# Residue replacements in an antibody Fv against a *Corynebacterium* HNH endonuclease signature motif containing protein

The target is the HNH endonuclease signature motif containing protein from *Corynebacterium*, possibly one domain of it: MDQAAMRVSPAYSTPPLIGAYVEGRDGVCRWPGCNRPAFSCQKDHRIDFSEGGKTTAGNLASLCQHHHNIKTDRSAFYIMDPHSGDIVWLFQDGRWEYDEPQGPLATKNKNWALTVAQAIAARRRNAAKERTDT

The starting antibody heavy-chain and light-chain variable domains, each numbered sequentially: VH: EVQLVESGGGLVQPGGSLRLSCATSGYTFSNSRIHWVRQAPGKGLEWVASIRTSDDKTNYNQRFKGRFTISLDKSKRTAYLQMNSLRAEDTAVYYCASGYFTLFEYWGQGTLVTVSS VL: DIQMTQSPSSLSASVGDRVTITCRASQSVRIAPLNFLHWYQQKPGKAPKVLISYASSLQSGVPSRFSGSGSGTDFTLTISSLQPEDFATYYCQHAGNDSWTFGQGTKVEIK

The predicted pose of the binder on its target:
């Protein structure tokens, strides 16, 4: 399973081995409080594929279709440690939640790939620019 | 242009009541949060209350012992602060503030409330 | 609720001086990699504005002479070379899920 955690795919779609590892890590949908099984979830790119994000276990999180749609509407934003899969969710209304992977393949190794405050500042600027009531 | 405009401040006697309004425009009102923050003359900022625009969930600074109530009229994009049993120490400039995620990015100009005999 | 204590309450400094303001939280404001602590600047007669988010991230348009550091309970705002326009009061703020708490403020006066 560690081999799946290191795999990189150049394609947007998730290869079965990478997908199986992500499901085994996550256990359930990564939206806080959601219990939808990870095997029935979409694999969301932490760094969007259109922005150069690779299809790797460290860049994928299991989100059920409902919560994937909400995240796509930009009412929520998350940052993920690519090693552990730990997530901090930030919601547009100012709520925040910490979420740990719940599956049997979850690990406690942490190696945050970005300065998280910098990534959040960039996301807040982009969200504010794009969310006017005009 | 984002605008938050407070109104309803003025002079009131101790024990009286006053309702402040915060009219908002120019940003996404849905899925946001509106706060009231006050500042007594020469003093610091004090968070008073907040309301979440999606479901009207409220939070209050415990210091005010239920004397203040925040509410929302979504059709007017306006938040209100009902202040009851006012005391001299409630004299302050009252700001409304809002923004996305955890930040108070947008602030109004403030409205002065003076509680005096 | 988390209490925020700033030090000093006020200070006077000359243009060009390095200024340091501290903020202490009564409990950790760190959730894993994030510190839910923000710095605001308020000039006389105006509403506050966001200066630094998440302890160390400069907001757009904020001069690079401003910096923030710290984690958990102890935080510092630094102005590396004080300018005349930095005459203001500075507030730290904890952004929680149920409450938002400002420090008492630090007034910076230019000699």
């Amino acid at each position: 399973m560690d081999q799946a955690a290191m795999r990189v795919s150049p394609a947007y779609s998730t290869p079965p081995l990478i997908g199986a590892y992500v499901e085994g890590r996550d256990g359930v949908c990564r939206w806080p409080g959601c219990n939808r099984p990870a095997f029935s979830c979409q694999k969301d790119h932490r760094i969007d594929f259109s922005e150069g994000g690779k299809t790797t276990a460290g860049n994928l999180a299991s989100l059920c279709q409902h919560h994937h749609n909400i995240k796509t509407d930009r009412s929520a934003f998350y940052i993920m440690d690519p090693h552990s899969g730990d997530i901090v969710w930030l919601f547009q209304d100012g709520r925040w939640e910490y979420d740990e992977p719940q599956g049997p393949l979850a690990t406690k190794n942490k190696n945050w790939a970005l300065t998280v405050a910098q990534a959040i500042a960039a996301r807040r600027r982009n969200a504010a620019k794009e969310r006017t009531d005009t | 242009e984002v605008q938050l405009v407070e109104s309803g401040g003025g002079l009131v006697q101790p024990g009286g009541s006053l309702r402040l309004s915060c009219a908002t425009s120019g940003y996404t009102f849905s899925n946001s949060r509106i706060h009231w923050v006050r500042q007594a003359p020469g003093k610091g900022l004090e968070w008073v209350a907040s309301i979440r625009t999606s479901d009207d969930k409220t939070n209050y600074n415990q210091r005010f012992k239920g004397r203040f109530t925040i509410s929302l009229d979504k059709s007017k994009r306006t938040a209100y602060l009902q202040m009851n049993s006012l005391r001299a120490e409630d004299t302050a400039v009252y700001y409304c503030a809002s923004g996305y995620f955890t930040l108070f990015e947008y602030w109004g100009q403030g409205t002065l409330v003076t509680v005096s005999s | 609720d988390i209490q925020m204590t700033q030090s000093p309450s006020s200070l006077s400094a000359s243009v060009g001086d390095r200024v340091t303001i501290t903020c202490r939280a009564s409990q950790s404001v760190r959730i894993a990699p994030l510190n839910f602590l923000h710095w605001y600047q308020q000039k006389p007669g105006k509403a506050p504005k966001v200066l630094i988010s998440y302890a160390s991230s400069l907001q757009s348009g904020v001069p690079s002479r401003f910096s923030g550091s710290g984690s958990g309970t102890d935080f510092t705002l630094t102005i590396s070379s004080l300018q005349p326009e930095d005459f203001a009061t500075y507030y730290c703020q904890h952004a929680g899920n149920d409450s938002w708490t400002f420090g008492q403020g630090t007034k910076v006066e230019i000699k």

All structures here, and the direction of every binding change, are computational predictions that no measurement has confirmed.

## Light-chain CDR-L1 and CDR-L3

The first mutant carries F to Y at light-chain position 36. Its predicted affinity for the target is greatly reduced, so the parent stays as it was. In the parent, light-chain F36 lies in CDR-L1 against target L90 and W96. With Y36 the model no longer places the binder reliably. Tyrosine keeps the aromatic ring but adds a polar hydroxyl, which probably suits this largely nonpolar contact poorly.

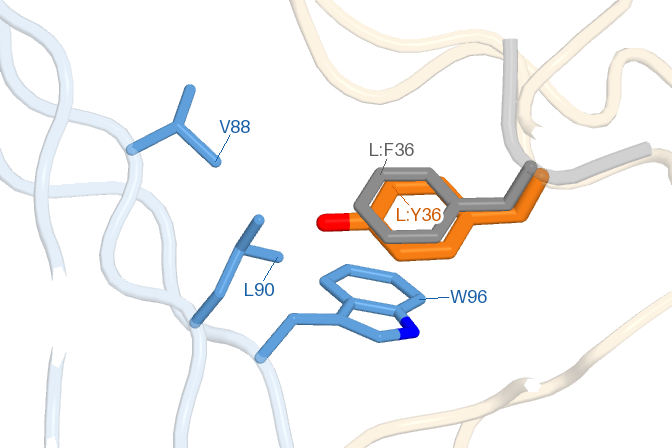
Light-chain F to Y at position 36, with the old side chain in gray, the new one in orange and target residues V88, L90 and W96 in blue; the mutant is laid onto the parent's pose. The close-ups each come from a single predicted structure, whose polar contacts are dashed; the discussion ignores those that don't recur across predictions.

The next mutant combines P to W at light-chain position 33 with G to V at light-chain position 96. The model says that the pair greatly weakens the interface with the target, and the parent is retained. Light-chain P33 rests on target W112, while G96 in CDR-L3 only grazes target W96. Neither new side chain has a dependable placement. Both are much bulkier than the residues they replace, so crowding is a plausible cause, but the pair cannot be separated.

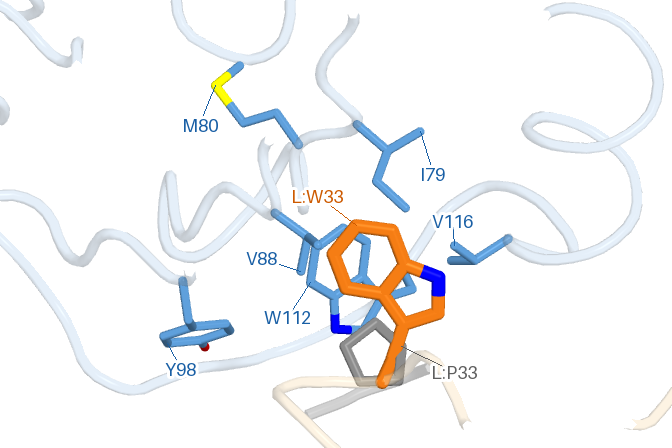
Light-chain P to W at position 33, laid onto the parent's pose, with target residues I79, M80, V88, Y98, W112 and V116.

P to K at light-chain position 33 is then tested alone. This mutant is predicted to be a looser binder than the parent, which again stands. The proline's contact with target W112 disappears, and K33 finds no lasting partner on the target. A long, charged chain is probably a poor substitute for a compact one beside this aromatic residue.

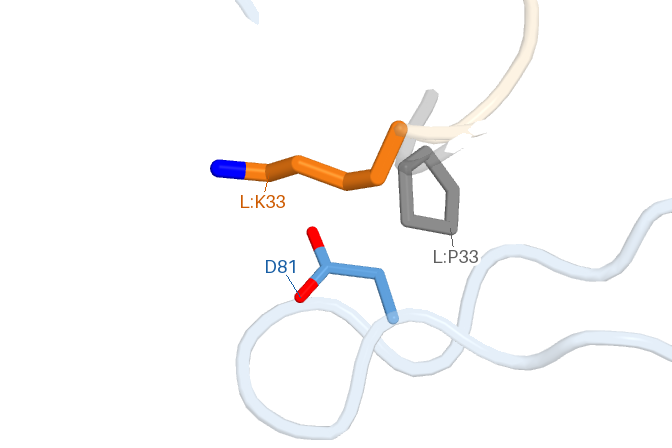
Light-chain P to K at position 33, with the parent binder laid onto the mutant's pose and target residue D81 drawn.

## Heavy-chain CDR-H1 and light-chain CDR-L1

Here S to T at heavy-chain position 32 is paired with G to A at light-chain position 96. Under these replacements, the modelled interface with the target becomes much weaker, and neither is kept. Heavy-chain S32 sits at the margin of target D93, and light-chain G96 at the margin of target W96. The mutant has no trustworthy pose. Each replacement adds little bulk, and the contacts do not explain so large a predicted loss.

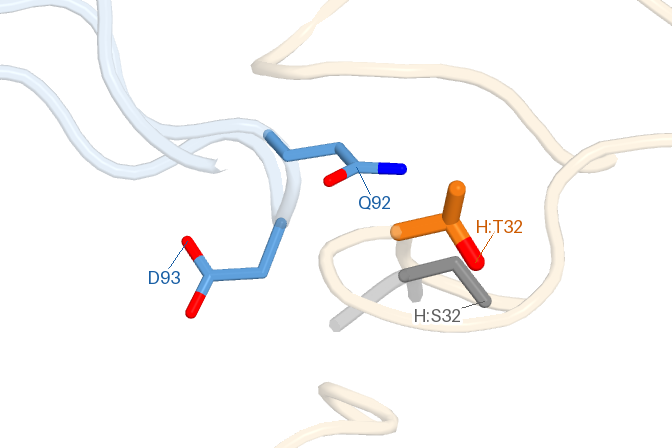
Heavy-chain S to T at position 32, laid onto the parent's pose, with target residues Q92 and D93.

The next mutant joins I to V at light-chain position 31 with L to N at light-chain position 34. The predicted binding verdict is favorable, and both replacements enter the new parent. V31 keeps the contacts of I31 with target W96 and Y98. L34 had rested on target I79; the side chain of N34 instead hydrogen-bonds to the backbone of target V116 and packs against that residue. This polar contact, unavailable to leucine, may contribute to the gain.

The pose also shifts. Heavy-chain F101 reaches target I120, light-chain P33 reaches T115 and light-chain Y54 reaches V116. In exchange, the heavy-chain R52 salt bridge with target D93 is lost, as are a backbone hydrogen bond from F101 to G94 and the contact of light-chain F36 with L90. The benefit therefore belongs to the pair, not to either replacement alone.

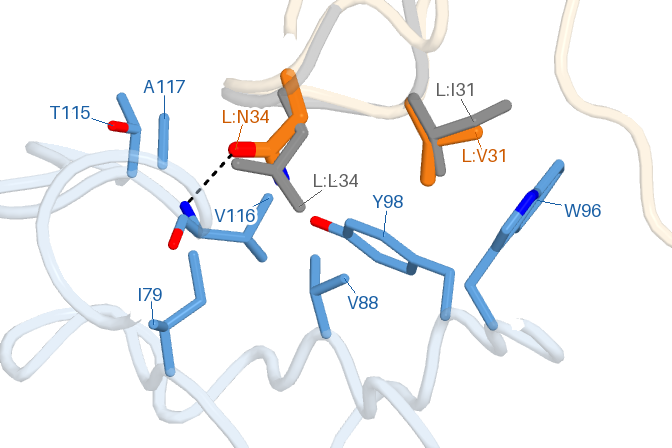
Light-chain L to N at position 34 and I to V at position 31, with target residues I79, V88, W96, Y98, T115, V116 and A117.

In CDR-H1, T to L at heavy-chain position 28 accompanies N to Y at heavy-chain position 31. Predicted affinity for the target is greatly reduced, and the parent is unchanged. Heavy-chain T28 makes only marginal contact with target Q92, but N31 packs on Q92 and forms backbone hydrogen bonds with Q92 and D93. Neither new residue is confidently placed. The larger Y31 may disturb this close backbone pairing, although L28 could also be responsible.

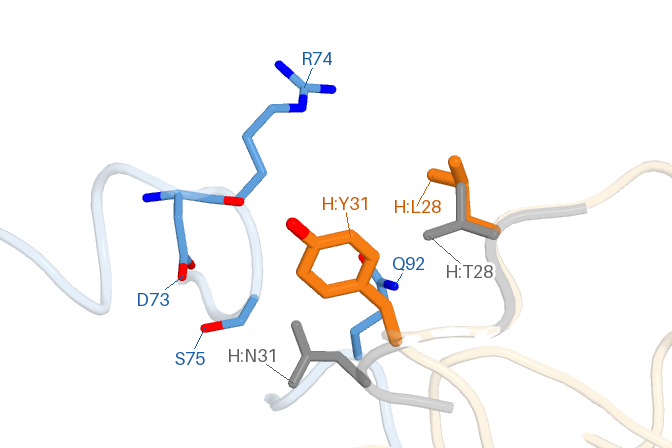
Heavy-chain N to Y at position 31 and T to L at position 28, laid onto the parent's pose, with target residues D73, R74, S75 and Q92.

## Light-chain CDR-L1 and CDR-L2

A to D at light-chain position 32 is combined with Y to I at light-chain position 54. The model says that this pair greatly weakens the interface with the target, so the parent persists. Light-chain A32 lies at the fringe of target V88, Y98 and W112, while Y54 in CDR-L2 packs on V116, A117 and I120. In the mutant, the binder settles elsewhere: D32 skirts target F39, and I54 packs on P16, L17 and A20. A charged residue beside nonpolar V88 and W112 is probably unfavorable, but the loss of Y54 may matter as much.

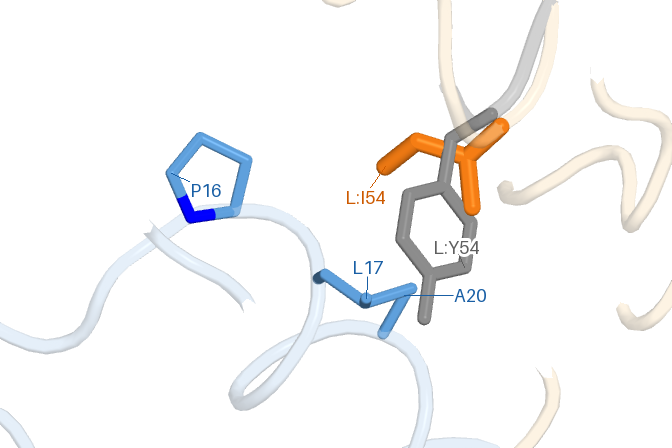
Light-chain Y to I at position 54, with the parent binder laid onto the mutant's pose and target residues P16, L17 and A20 drawn.

N to S at light-chain position 34 comes next, alone. The mutant is predicted to bind about as tightly as the parent, and N34 is retained. S34 keeps the hydrogen bond to the backbone of target V116 and the packing there, which probably explains the similar outcome: both side chains are small and polar. Elsewhere, the heavy-chain R52 salt bridge with target D93 and the backbone hydrogen bond between F101 and G94 return, and light-chain V31 touches V88, but F101 loses I120.

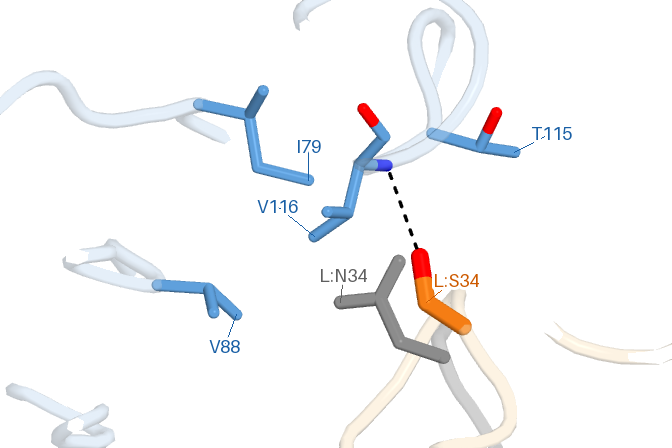
Light-chain N to S at position 34, with target residues I79, V88, T115 and V116.

Position 33 is revisited with P to T in the light chain. Under this replacement, the interface with the target is predicted to become stronger, and T33 is carried forward. P33 had touched target I79, W112 and T115; T33 keeps only W112. Light-chain A32 now also packs on W112, and heavy-chain R52 regains its salt bridge with D93. Threonine is compact and uncharged, which may let it stay beside W112 where lysine does not.

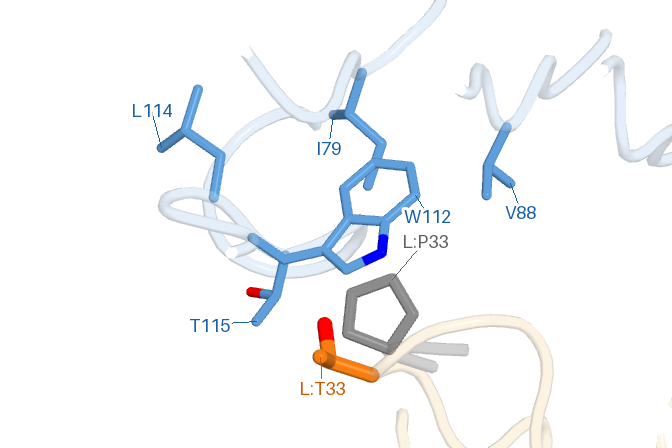
Light-chain P to T at position 33, with target residues I79, V88, W112, L114 and T115.

## Heavy-chain CDR-H2 and CDR-H3 with the light-chain loops

R to D at heavy-chain position 52 is joined by Y to R at light-chain position 54. The predicted binding verdict is strongly unfavorable, and neither replacement is adopted. Heavy-chain R52 forms a salt bridge with target D93, despite having target R95 nearby, and light-chain Y54 packs on V116, A117 and I120. The mutant yields no credible pose. D52 would set a negative charge near negative D93, a likely source of repulsion, though the effect of R54 cannot be separated.

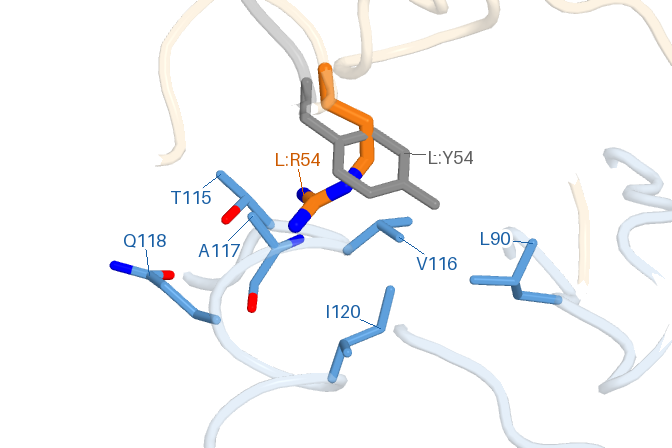
Light-chain Y to R at position 54, laid onto the parent's pose, with target residues L90, T115, V116, A117, Q118 and I120.

The following mutant has F to N at heavy-chain position 101 and A to Y at light-chain position 32. Predicted affinity for the target drops greatly, and the parent is kept. Heavy-chain F101 packs on target F77, L90, F91, Q92 and I120, and its backbone hydrogen-bonds with Q92; light-chain A32 packs on W112. Neither replacement has a confident placement. Asparagine is smaller and polar, so it probably fills this mostly nonpolar site poorly, but the bulk of Y32 may also contribute.

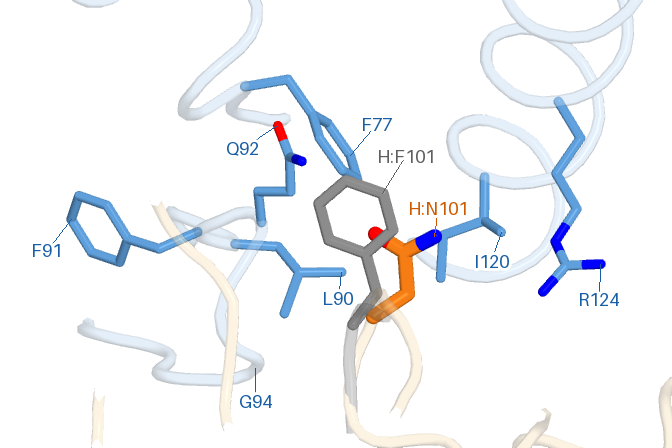
Heavy-chain F to N at position 101, with target residues F77, L90, F91, Q92, G94, I120 and R124.

G to Q at heavy-chain position 99 is tested with N to Y at light-chain position 97. The model says that the interface with the target is left about as strong as before, and the parent remains. Q99 still makes only fringe contact, now with target Q92, D93 and G94. Light-chain N97 had packed on R95 and W96 and hydrogen-bonded to the backbone of W96; Y97 packs on W96 and E97 and hydrogen-bonds to E97.

Heavy-chain Y100 gains target R124, while N31 loses its backbone hydrogen bonds to Q92 and D93, and R52 loses its salt bridge with D93. New contacts may offset lost ones.

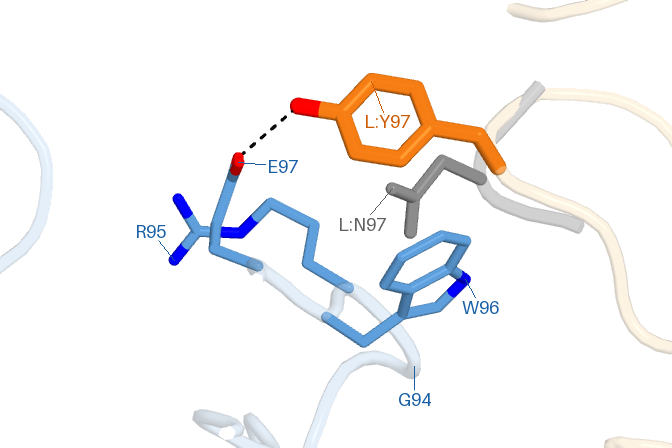
Light-chain N to Y at position 97, with target residues G94, R95, W96 and E97.

## Heavy-chain CDR-H2 and CDR-H3

S to R at heavy-chain position 54 is paired with L to I at heavy-chain position 103. This mutant is predicted to be a tighter binder than the parent, and both replacements are carried forward. Heavy-chain S54 had only brushed target D93; R54 packs on target R74 despite their like charges. L103 had scarcely met R124, and I103 has no stable contact. The side chain of heavy-chain N31 now hydrogen-bonds to the backbone of D73. The extra reach of R54 may help, but the contacts do not settle which replacement matters.

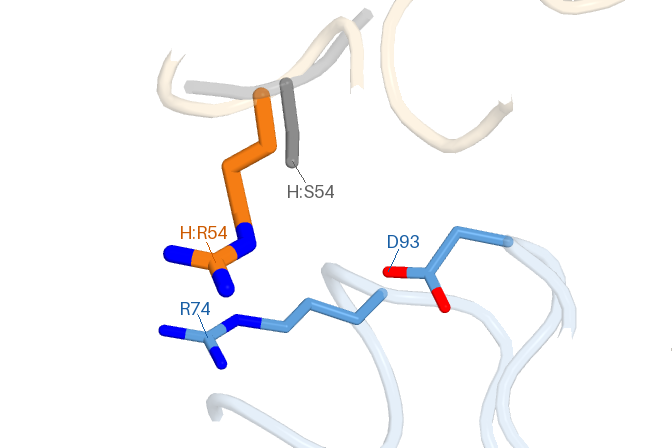
Heavy-chain S to R at position 54, with target residues R74 and D93.

T to N at heavy-chain position 102 is combined with E to Q at heavy-chain position 105. Under these replacements, the modelled interface with the target becomes much weaker, and the parent stands. Heavy-chain T102 packs on target G94, whereas N102 merely skims G94 and W96. E105 forms a salt bridge with R124; uncharged Q105 cannot, and it has no steady contact. Heavy-chain N31 also loses D73 and R74. The missing salt bridge is a likely factor, though not an isolated one.

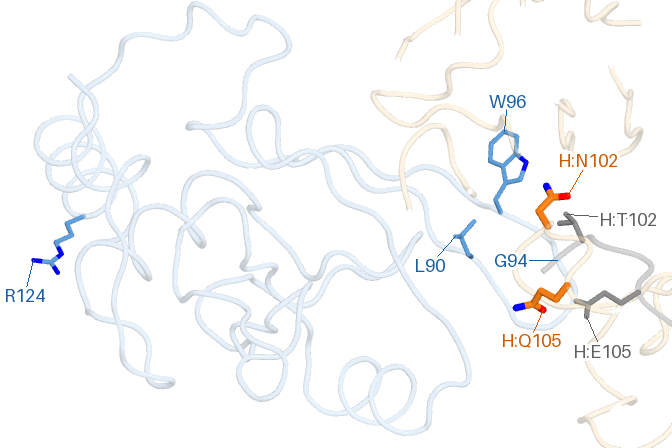
Heavy-chain T to N at position 102 and E to Q at position 105, with target residues L90, G94, W96 and R124.

## What this target wants from a binder

The overall best design is the last parent, with V31, T33 and N34 in the light chain and R54 and I103 in the heavy chain. It is predicted to bind far better than the start: VH: EVQLVESGGGLVQPGGSLRLSCATSGYTFSNSRIHWVRQAPGKGLEWVASIRTRDDKTNYNQRFKGRFTISLDKSKRTAYLQMNSLRAEDTAVYYCASGYFTIFEYWGQGTLVTVSS VL: DIQMTQSPSSLSASVGDRVTITCRASQSVRVATNNFLHWYQQKPGKAPKVLISYASSLQSGVPSRFSGSGSGTDFTLTISSLQPEDFATYYCQHAGNDSWTFGQGTKVEIK

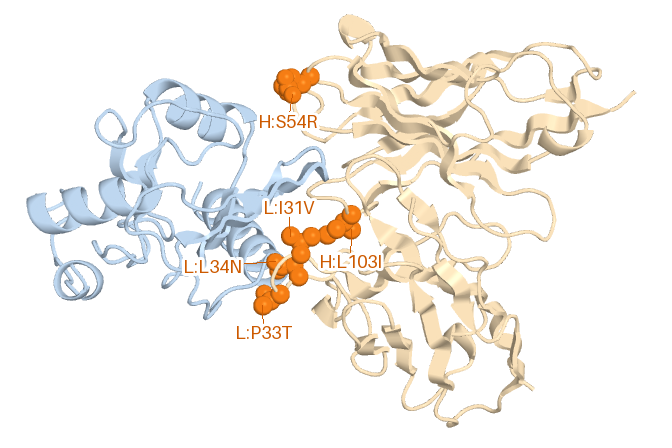
The whole final complex, with the target in pale blue, the binder in pale orange and the side chains that differ from the start as orange spheres.

The predictions favor an aromatic, nonpolar core. Light-chain F36 should stay phenylalanine beside target W96, since tyrosine alone is predicted to be much worse. Heavy-chain F101, among F77, L90, F91 and I120, and light-chain Y54, against V116, A117 and I120, also look worth keeping, although their replacements were tested only in pairs.

Around that core, they favor small side chains in CDR-L1. Position 33 prefers compact, uncharged threonine to proline, and lysine is worse still. Position 34 accepts asparagine or serine, either of which can reach the backbone of V116. Position 32 is best left as alanine, with less certainty because both alternatives came with other changes.

On the heavy chain, the predictions favor keeping R52 opposite D93 and E105 opposite R124, and preserving N31 near D73 and D93. R54 belongs to a favorable pair despite its proximity to R74. Charge reversal at position 52, charge loss at position 105 and bulk at position 31 are best avoided, a cautious reading because none was tested alone.